Client: The target is a bacterial transcriptional regulator of the MerR family. Its sequence is: MTTEEKTLDRLQYLETLYRRGYRSDVVDRSLDKIIAMERAAAQHELADLQERLRTFEARYQISSKDFHQRFRAGELGDSADFLEWSVFYEMWESVQERLEILESESTQ

The starting design is an 82-residue minibinder: SEEAKRRLRELQAIFRQKIFSAHSKPGVPIPEEDFDELVEVILEIISLVDPGEQERMLEHVKEAGKEIPQAYEVLEIVKARM

Modelled complex:
Amino acid sequence: MTTEEKTLDRLQYLETLYRRGYRSDVVDRSLDKIIAMERAAAQHELADLQERLRTFEARYQISSKDFHQRFRAGELGDSADFLEWSVFYEMWESVQERLEILESESTQ
Amino acid sequence: SEEAKRRLRELQAIFRQKIFSAHSKPGVPIPEEDFDELVEVILEIISLVDPGEQERMLEHVKEAGKEIPQAYEVLEIVKARM
């Protein structure tokens, strides 16, 4: 009975109704607004993370993807910059995936 | 020194895992046990860097964890115990 469990149940109820032919202008408009707000938040976070990654990429002259691979392999030193860089890269991957999901809802 | 470097890498991996977990639940306070573990992990990281590097490492920890709802509280406890 968590808030998350309640939300998932409510989404399931609405999905079931729509598959059976139910339509509601209130639900349609509300979901459009919710998805748009979630997309905008993800886009804002992605832009911030991209800027942070670009700063490290310029400083060290390697891509964040290559950095992350070498960092996990233990091929780089123990610089505190690398801790921060690796955190931002993993966050970037997570936000990118979330945005891709949210943008698939906007196609016809 | 090799043992210290190996331990530092282990602690940084734990730190990253906790930060990533918190990031996946935006706006949700981290549980008390994760809060306590995060404080201890950061303190041990700080203890393993050279004394002249401790403030710089703390700044990077701050930046990496700034989106956590309790980030300020974690850092204040860490600073008090350094």
């Amino acid at each position: 009975m968590t808030t998350e469990e309640k939300t998932l149940d409510r989404l399931q109820y609405l999905e079931t109704l729509y598959r059976r032919g139910y339509r509601s202008d209130v639900v349609d408009r509300s979901l459009d607004k919710i998805i748009a707000m979630e997309r905008a938040a993800a886009q804002h976070e992605l832009a911030d993370l991209q800027e942070r990654l670009r700063t490290f990429e310029a400083r060290y002259q390697i891509s964040s993807k290559d950095f992350h691979q070498r960092f996990r392999a233990g091929e780089l030193g123990d610089s505190a910059d690398f801790l921060e860089w690796s955190v931002f890269y993993e966050m970037w991957e997570s936000v990118q995936e979330r945005l891709e999901i949210l943008e698939s809802e906007s196609t016809q | 020194s090799e043992e210290a470097k190996r331990r530092l890498r282990e602690l940084q991996a734990i730190f990253r895992q906790k930060i990533f977990s918190a990031h996946s639940k935006p706006g949700v306070p981290i549980p008390e046990e994760d809060f306590d573990e995060l404080v201890e992990v950061i303190l041990e990281i700080i203890s393993l860097v050279d004394p002249g590097e401790q403030e710089r490492m703390l700044e990077h920890v701050k930046e990496a964890g700034k989106e956590i709802p309790q980030a300020y509280e974690v850092l204040e406890i860490v600073k008090a115990r350094m």

What does the site look like?

Consultant: It is mostly helical. The target's Leu83, Val87, Phe88 and Met91 form a hydrophobic patch, bordered by acidic Glu45, Asp48, Asp81 and Glu84 and basic Arg52, with Asp78 in a nearby loop. The binder meets it with helices 1 and 3. All the structures and shifts in binding discussed here come from computation, not experiment. Each step mutates the incumbent, meaning the best design so far, and is compared with it.

Client: What happens with Lys66Glu, in the binder's helix 3?

Consultant: It gives a predicted loss. Lys66 sits near the target's Arg52, so reversing its charge might be expected to replace repulsion with attraction. Yet the variant cannot be placed reliably on the target, and the contacts do not explain why.

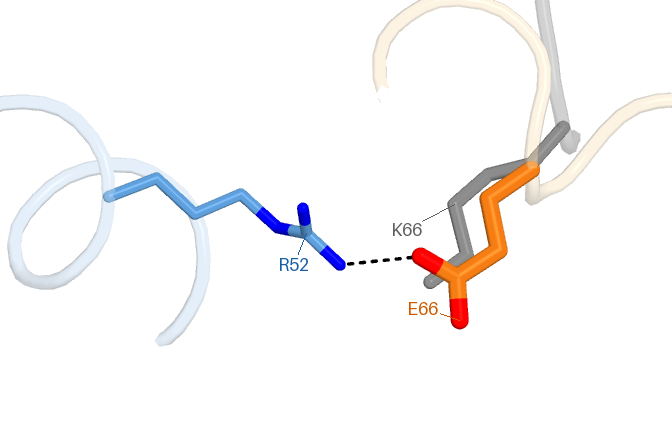
Lys66Glu near the target's Arg52, with the old side chain gray, the new one orange and the target residue blue. These views use one predicted model apiece and draw its polar contacts as dashes; the discussion ignores those that don't recur across predictions.

Client: How about Ile19His in helix 1 with Glu63Phe in helix 3?

Consultant: Computed binding drops sharply. Ile19 grazes the target's Val87 and Met91, while Glu63 forms a salt bridge with its Arg52. The pair puts a polar ring beside hydrophobic residues and removes that bridge, but with no dependable model of the new complex, neither mutation can be singled out.

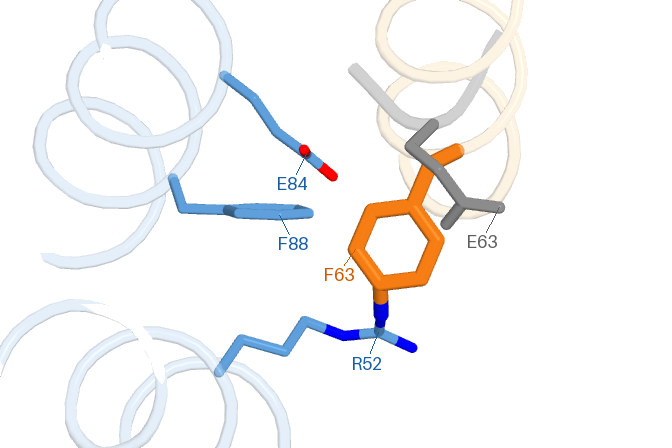
Glu63Phe with the target's Arg52, Glu84 and Phe88.

Client: And Phe20Trp together with Val61Leu?

Consultant: That step is strongly disfavored by the calculation. Phe20 in helix 1 rests against the target's Glu90 and Ser94, and Val61 in helix 3 just reaches its Leu83. Both replacements are bigger, so crowding is plausible, though the variant's position is uncertain.

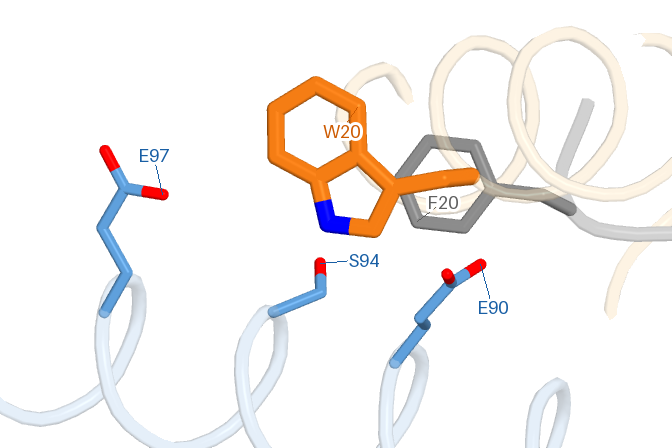
Phe20Trp beside the target's Glu90, Ser94 and Glu97.

Client: What of Lys5Glu and Phe20Tyr, both in helix 1?

Consultant: They bring a large predicted loss, and no clear binding arrangement emerges. Lys5 lightly contacts the target's Asp78, which could repel a glutamate, while tyrosine adds a hydroxyl that may be hard to accommodate. Both replacements of Phe20 accompany steep declines, but neither is tested alone.

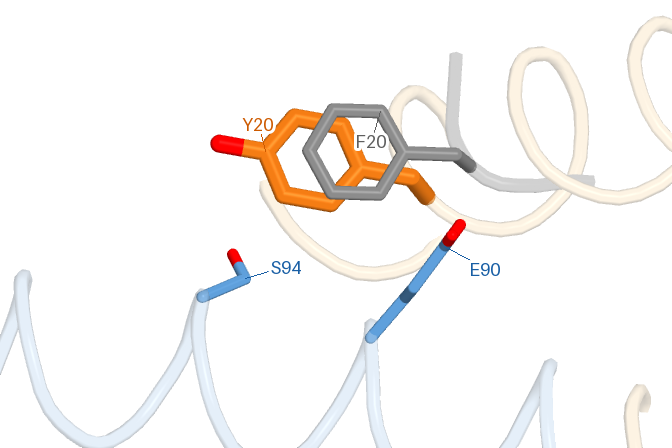
Phe20Tyr beside the target's Glu90 and Ser94.

Client: How does His23Leu, in helix 1, fare?

Consultant: It is predicted to be very harmful. His23 hydrogen-bonds to the target's Glu45 and lies against its Met91. Leucine could offer hydrophobic contact but cannot make that bond, which may be why the variant finds no settled place on the target.

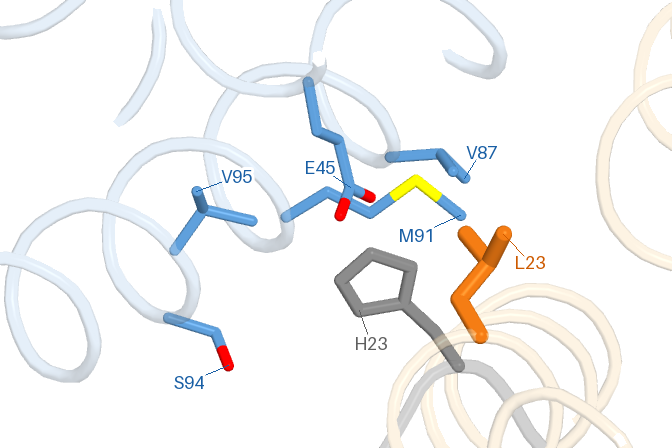
His23Leu overlaid on the incumbent's pose, with the target's Glu45, Met91 and Ser94.

Client: Suppose Arg16Phe is combined with His60Lys?

Consultant: The pair underperforms in silico. Arg16 in helix 1 lies along the target's Phe71, Leu83 and Val87, and His60 in helix 3 hydrogen-bonds to its Asp81 and Glu84. An aromatic ring and a positive charge look chemically suitable for those respective spots, so shape may be the problem, but the new geometry is too uncertain to tell.

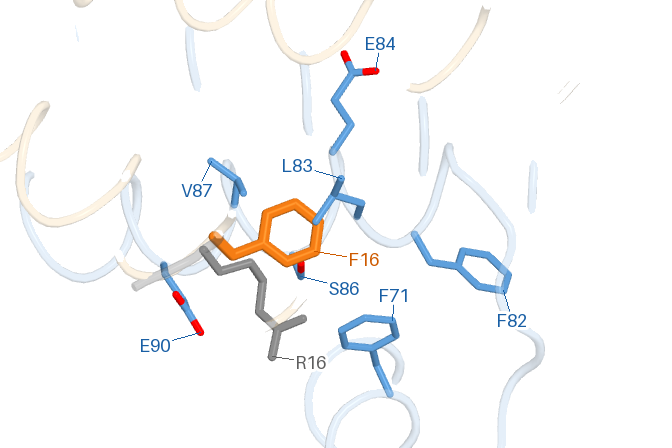
Arg16Phe overlaid on the incumbent's pose, near the target's Phe71, Leu83 and Val87.

Client: And Arg16Phe with Lys66Gln?

Consultant: Here the predicted loss is large. Glutamine removes the positive charge near the target's Arg52, yet no trustworthy complex results. Arg16Phe is common to this step and the previous one, suggesting that a rigid ring substitutes poorly for arginine's long, flexible chain, although its effect is not isolated.

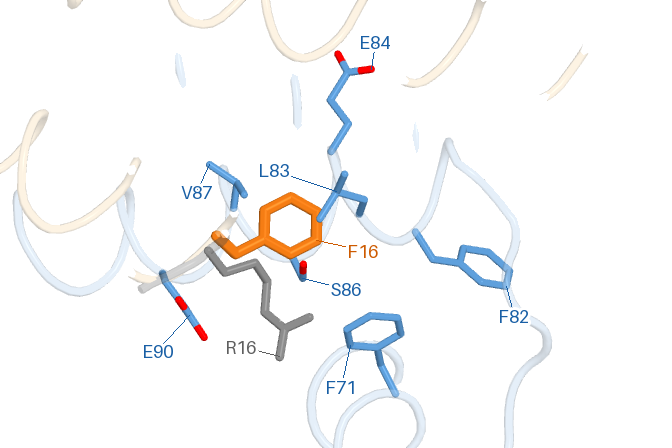
Arg16Phe in this variant, superimposed on the incumbent's pose by the target's Phe71, Leu83 and Val87.

Client: What does His23Tyr with Val61Thr do?

Consultant: Computed binding goes down. Tyrosine may be too long to reproduce histidine's bond to the target's Glu45, and threonine brings a hydroxyl near its hydrophobic Leu83. Either could contribute, and the variant's own contacts remain unresolved.

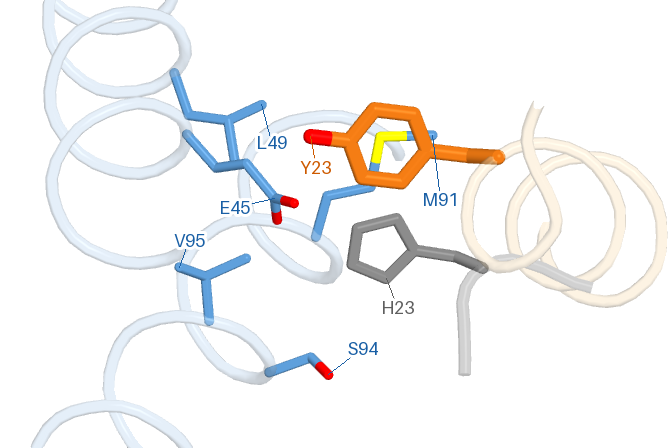
His23Tyr among the target's Glu45, Leu49, Met91 and Val95.

Client: How about His23Thr with Ala64Trp?

Consultant: The calculation disfavors it heavily and gives no firm placement. Threonine is probably too short to reach the target's Glu45. Ala64 in helix 3 sits against the target's Val87, where tryptophan may be too bulky, but the two effects cannot be separated.

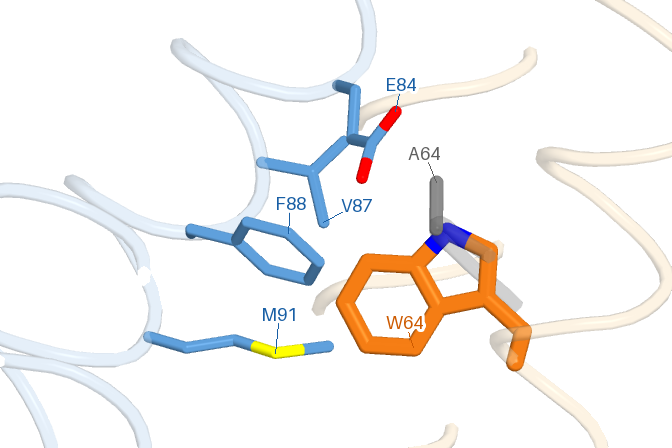
Ala64Trp overlaid on the incumbent's pose, with the target's Glu84, Val87, Phe88 and Met91.

Client: What if His23Leu and Lys66Glu come together?

Consultant: They underperform badly in silico. Each is unfavorable alone, and together they again leave the binder's position undefined. An acid near the target's Arg52 apparently cannot make up for losing the hydrogen bond to its Glu45.

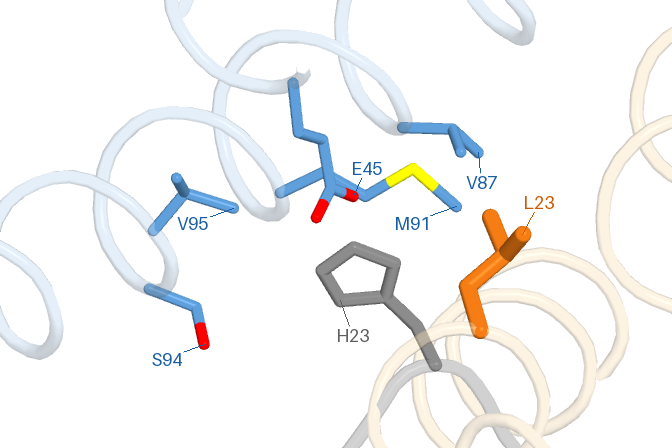
His23Leu in the double mutant, superimposed on the incumbent's pose near the target's Glu45 and Met91.

Client: And His23Met alone?

Consultant: That is a large predicted loss too, with no reliable new contacts to inspect. Methionine is flexible and might adapt to the target's Met91, but like leucine it has no hydrogen-bond donor for Glu45. Hydrophobic contact seems insufficient at this position.

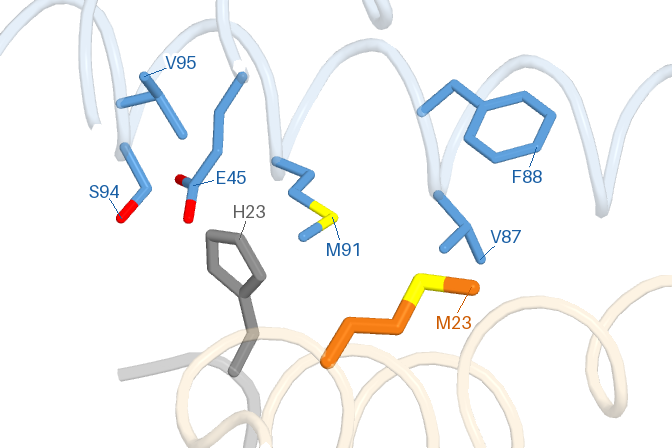
His23Met with the target's Glu45, Phe88, Met91 and Ser94.

Client: What about Ala64Val and Lys66Asp, both in helix 3?

Consultant: This step yields a predicted gain and becomes the incumbent. Where alanine touches only the target's Val87, valine also reaches Glu84 and Phe88. Asp66 removes the like charge beside the target's Arg52, though it makes little contact itself. The binder's Glu67 also gains a salt bridge to that arginine and contacts with the target's Leu49 and Phe88. Better filling and less repulsion may both help, but neither mutation earns the credit alone, and Lys66Glu shows that a negative charge is not enough.

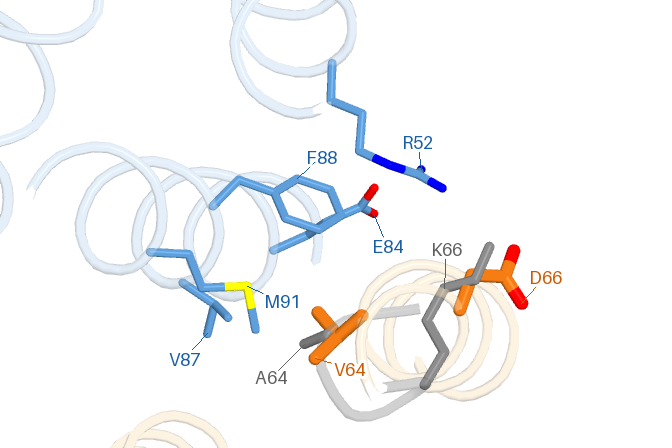
Ala64Val and Lys66Asp with the target's Arg52, Glu84, Val87 and Phe88.

Client: On that incumbent, how do Lys25Asn and His60Tyr fare?

Consultant: Computed binding is about the same, so the incumbent stays. Binder position 25 is in a loop and has no lasting target contact with either residue. Tyr60 still touches the target's Glu84 but gives up histidine's hydrogen bonds, and the binder's Phe15 and Arg16 lose some hydrophobic contact. A new salt bridge from the binder's Arg56 to the target's Glu84 may compensate.

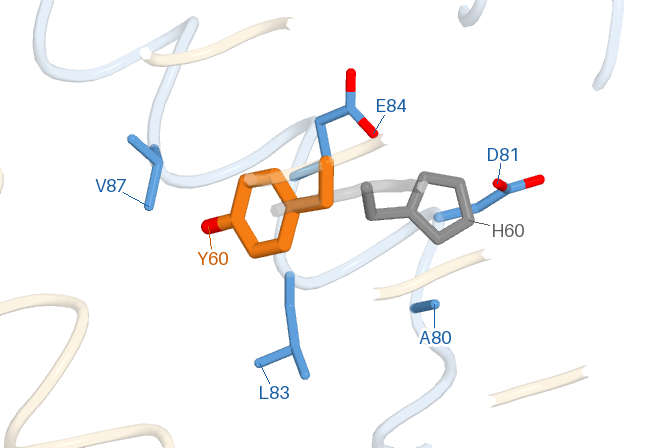
His60Tyr near the target's Ala80, Asp81, Leu83 and Glu84.

Client: What does Ile19Glu do?

Consultant: It is predicted to be severely harmful, and the complex is no longer well defined. Although Ile19 only brushes the target's Val87 and Met91, glutamate would place a charge by that hydrophobic surface, where shedding water is probably costly. A light contact can still restrict the chemistry allowed.

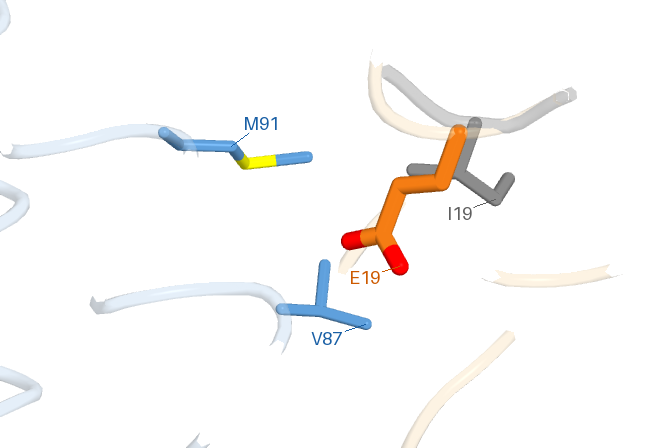
Ile19Glu overlaid on the incumbent's pose, beside the target's Val87 and Met91.

Client: And Lys25Gly, in the loop?

Consultant: It is predicted to be harmless, with no clear benefit, and is not carried forward. Neither residue holds a contact with the target. Elsewhere, the binder's Gln12 gains a hydrogen bond to the backbone of the target's Asp78, while His60 loses its bond to the target's Asp81, and such shifts seem to cancel.

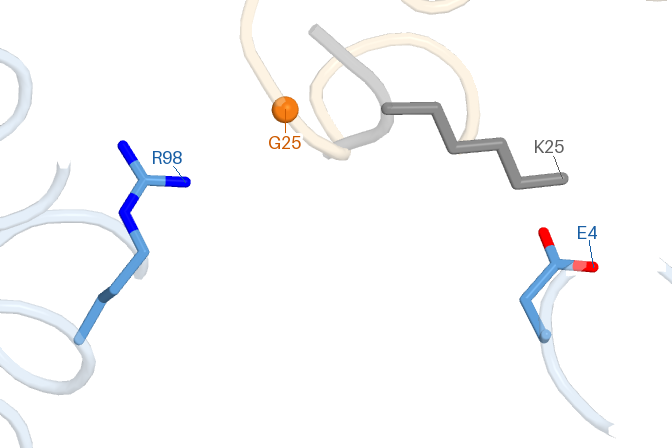
Lys25Gly shown with the target's Glu4 and Arg98.

Client: How does Glu63Asn, in helix 3, turn out?

Consultant: Computed binding goes up, making this the new incumbent. Glu63 bridges to the target's Arg52 but also sits against its negatively charged Glu84. Neutral asparagine gives up the bridge and hydrogen-bonds to Glu84 instead. Turning that repulsion into a bond appears to be worth more than the salt bridge.

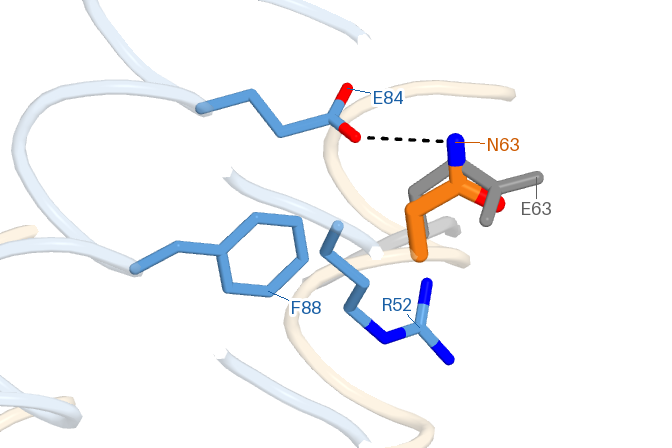
Glu63Asn with the target's Arg52, Glu84 and Phe88.

Client: What about His23Gln?

Consultant: It is disfavored by the calculation. Glutamine keeps a hydrogen bond to the target's Glu45, adds one to Ser94 and still touches Met91. However, histidine's close fit against Glu45 disappears, as does the contact between the binder's Phe20 and the target's Glu90. The ring's shape therefore seems to matter alongside its bonding.

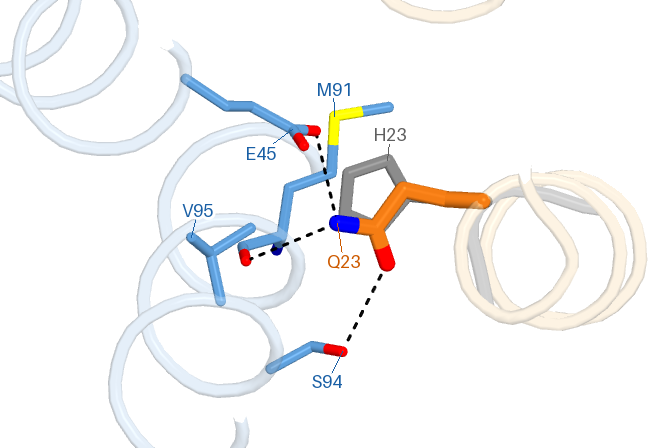
His23Gln among the target's Glu45, Met91, Ser94 and Val95.

Client: And His60Gln with Glu67Lys, both in helix 3?

Consultant: The predicted effect is neutral, and neither is kept. Gln60 preserves the hydrogen bonds to the target's Asp81 and Glu84. Glu67 pairs with the target's Arg52 but lies near its acidic Glu45 and Asp48. Lysine reverses this, bridging to both acids while facing the arginine, and loses contact with the target's Phe88. Either charge seems to meet both attraction and repulsion.

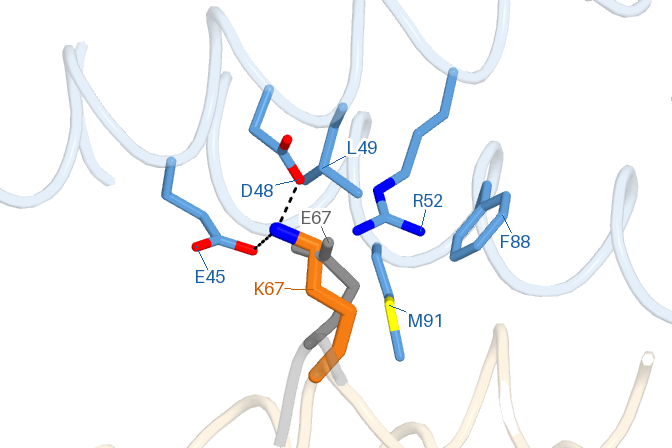
Glu67Lys with the target's Glu45, Asp48, Leu49 and Arg52.

Client: What happens with Glu67Phe?

Consultant: It outperforms the incumbent in silico and replaces it. The salt bridge to the target's Arg52 goes, but the ring lies against Leu49, Phe88 and Met91, as well as Glu45, Asp48 and Arg52. An uncharged aromatic probably suits this hydrophobic patch because it conflicts with neither charge on the rim. Elsewhere, the target's Asp78 trades its bridge with the binder's Arg9 for contacts with Leu8 and Gln12, and the binder's His60 loses its bond to the target's Asp81.

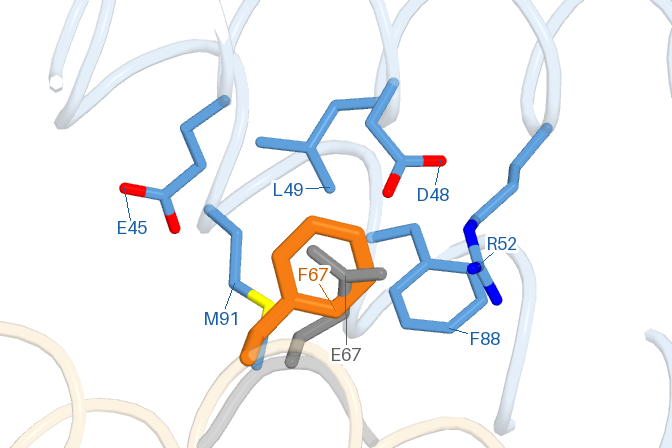
Glu67Phe among the target's Glu45, Asp48, Leu49, Arg52, Phe88 and Met91.

Client: Which design ranks best overall?

Consultant: The one carrying Glu63Asn, Ala64Val, Lys66Asp and Glu67Phe: SEEAKRRLRELQAIFRQKIFSAHSKPGVPIPEEDFDELVEVILEIISLVDPGEQERMLEHVKNVGDFIPQAYEVLEIVKARM

It shows a large predicted gain over the start, with a confidently modelled interface. In this complex, the binder's Asp66 forms a salt bridge with the target's Arg52, and the binder's Arg56 pairs with the target's Asp81 and Glu84. Val64, however, is no longer among the binder's clear contacts.

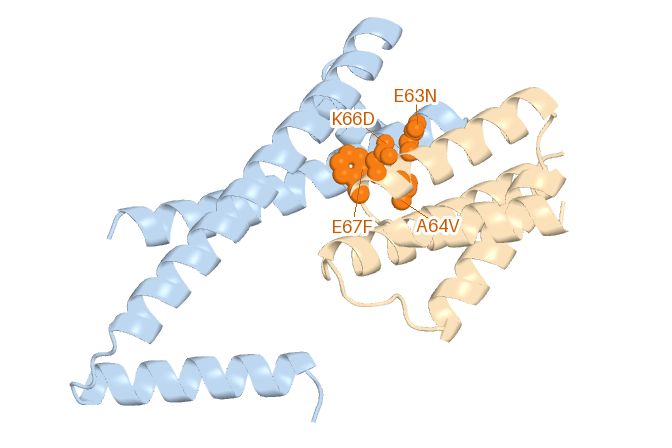
The whole final complex, with the target pale blue, the binder pale orange and side chains that differ from the start as orange spheres.

Client: So what does this target want from a binder?

Consultant: The predictions favor covering its hydrophobic patch while matching the charged border. On binder helix 1, that means Phe15 and the long chain of Arg16 over the target's Leu83 and Val87, Phe20 against its Glu90 and Ser94, and a nonpolar residue at position 19. His23, which both bonds to and fits against the target's Glu45, is preferred to every replacement tried.

On helix 3, they favor an aromatic ring at 67 and a neutral hydrogen-bond donor at 63, facing the target's Glu84. Modestly sized valine at 64 and short, acidic aspartate at 66 are supported as a pair. Position 60 seems to accept some alternatives, and loop position 25 is tolerant.

They argue against a purely hydrophobic residue at binder position 23, an acid at 19, and charges at 63 or 67 that gain a salt bridge only by sitting beside a like charge. Less certainly, because those mutations come in pairs, they also disfavor phenylalanine at 16, larger rings at 20 and tryptophan at 64.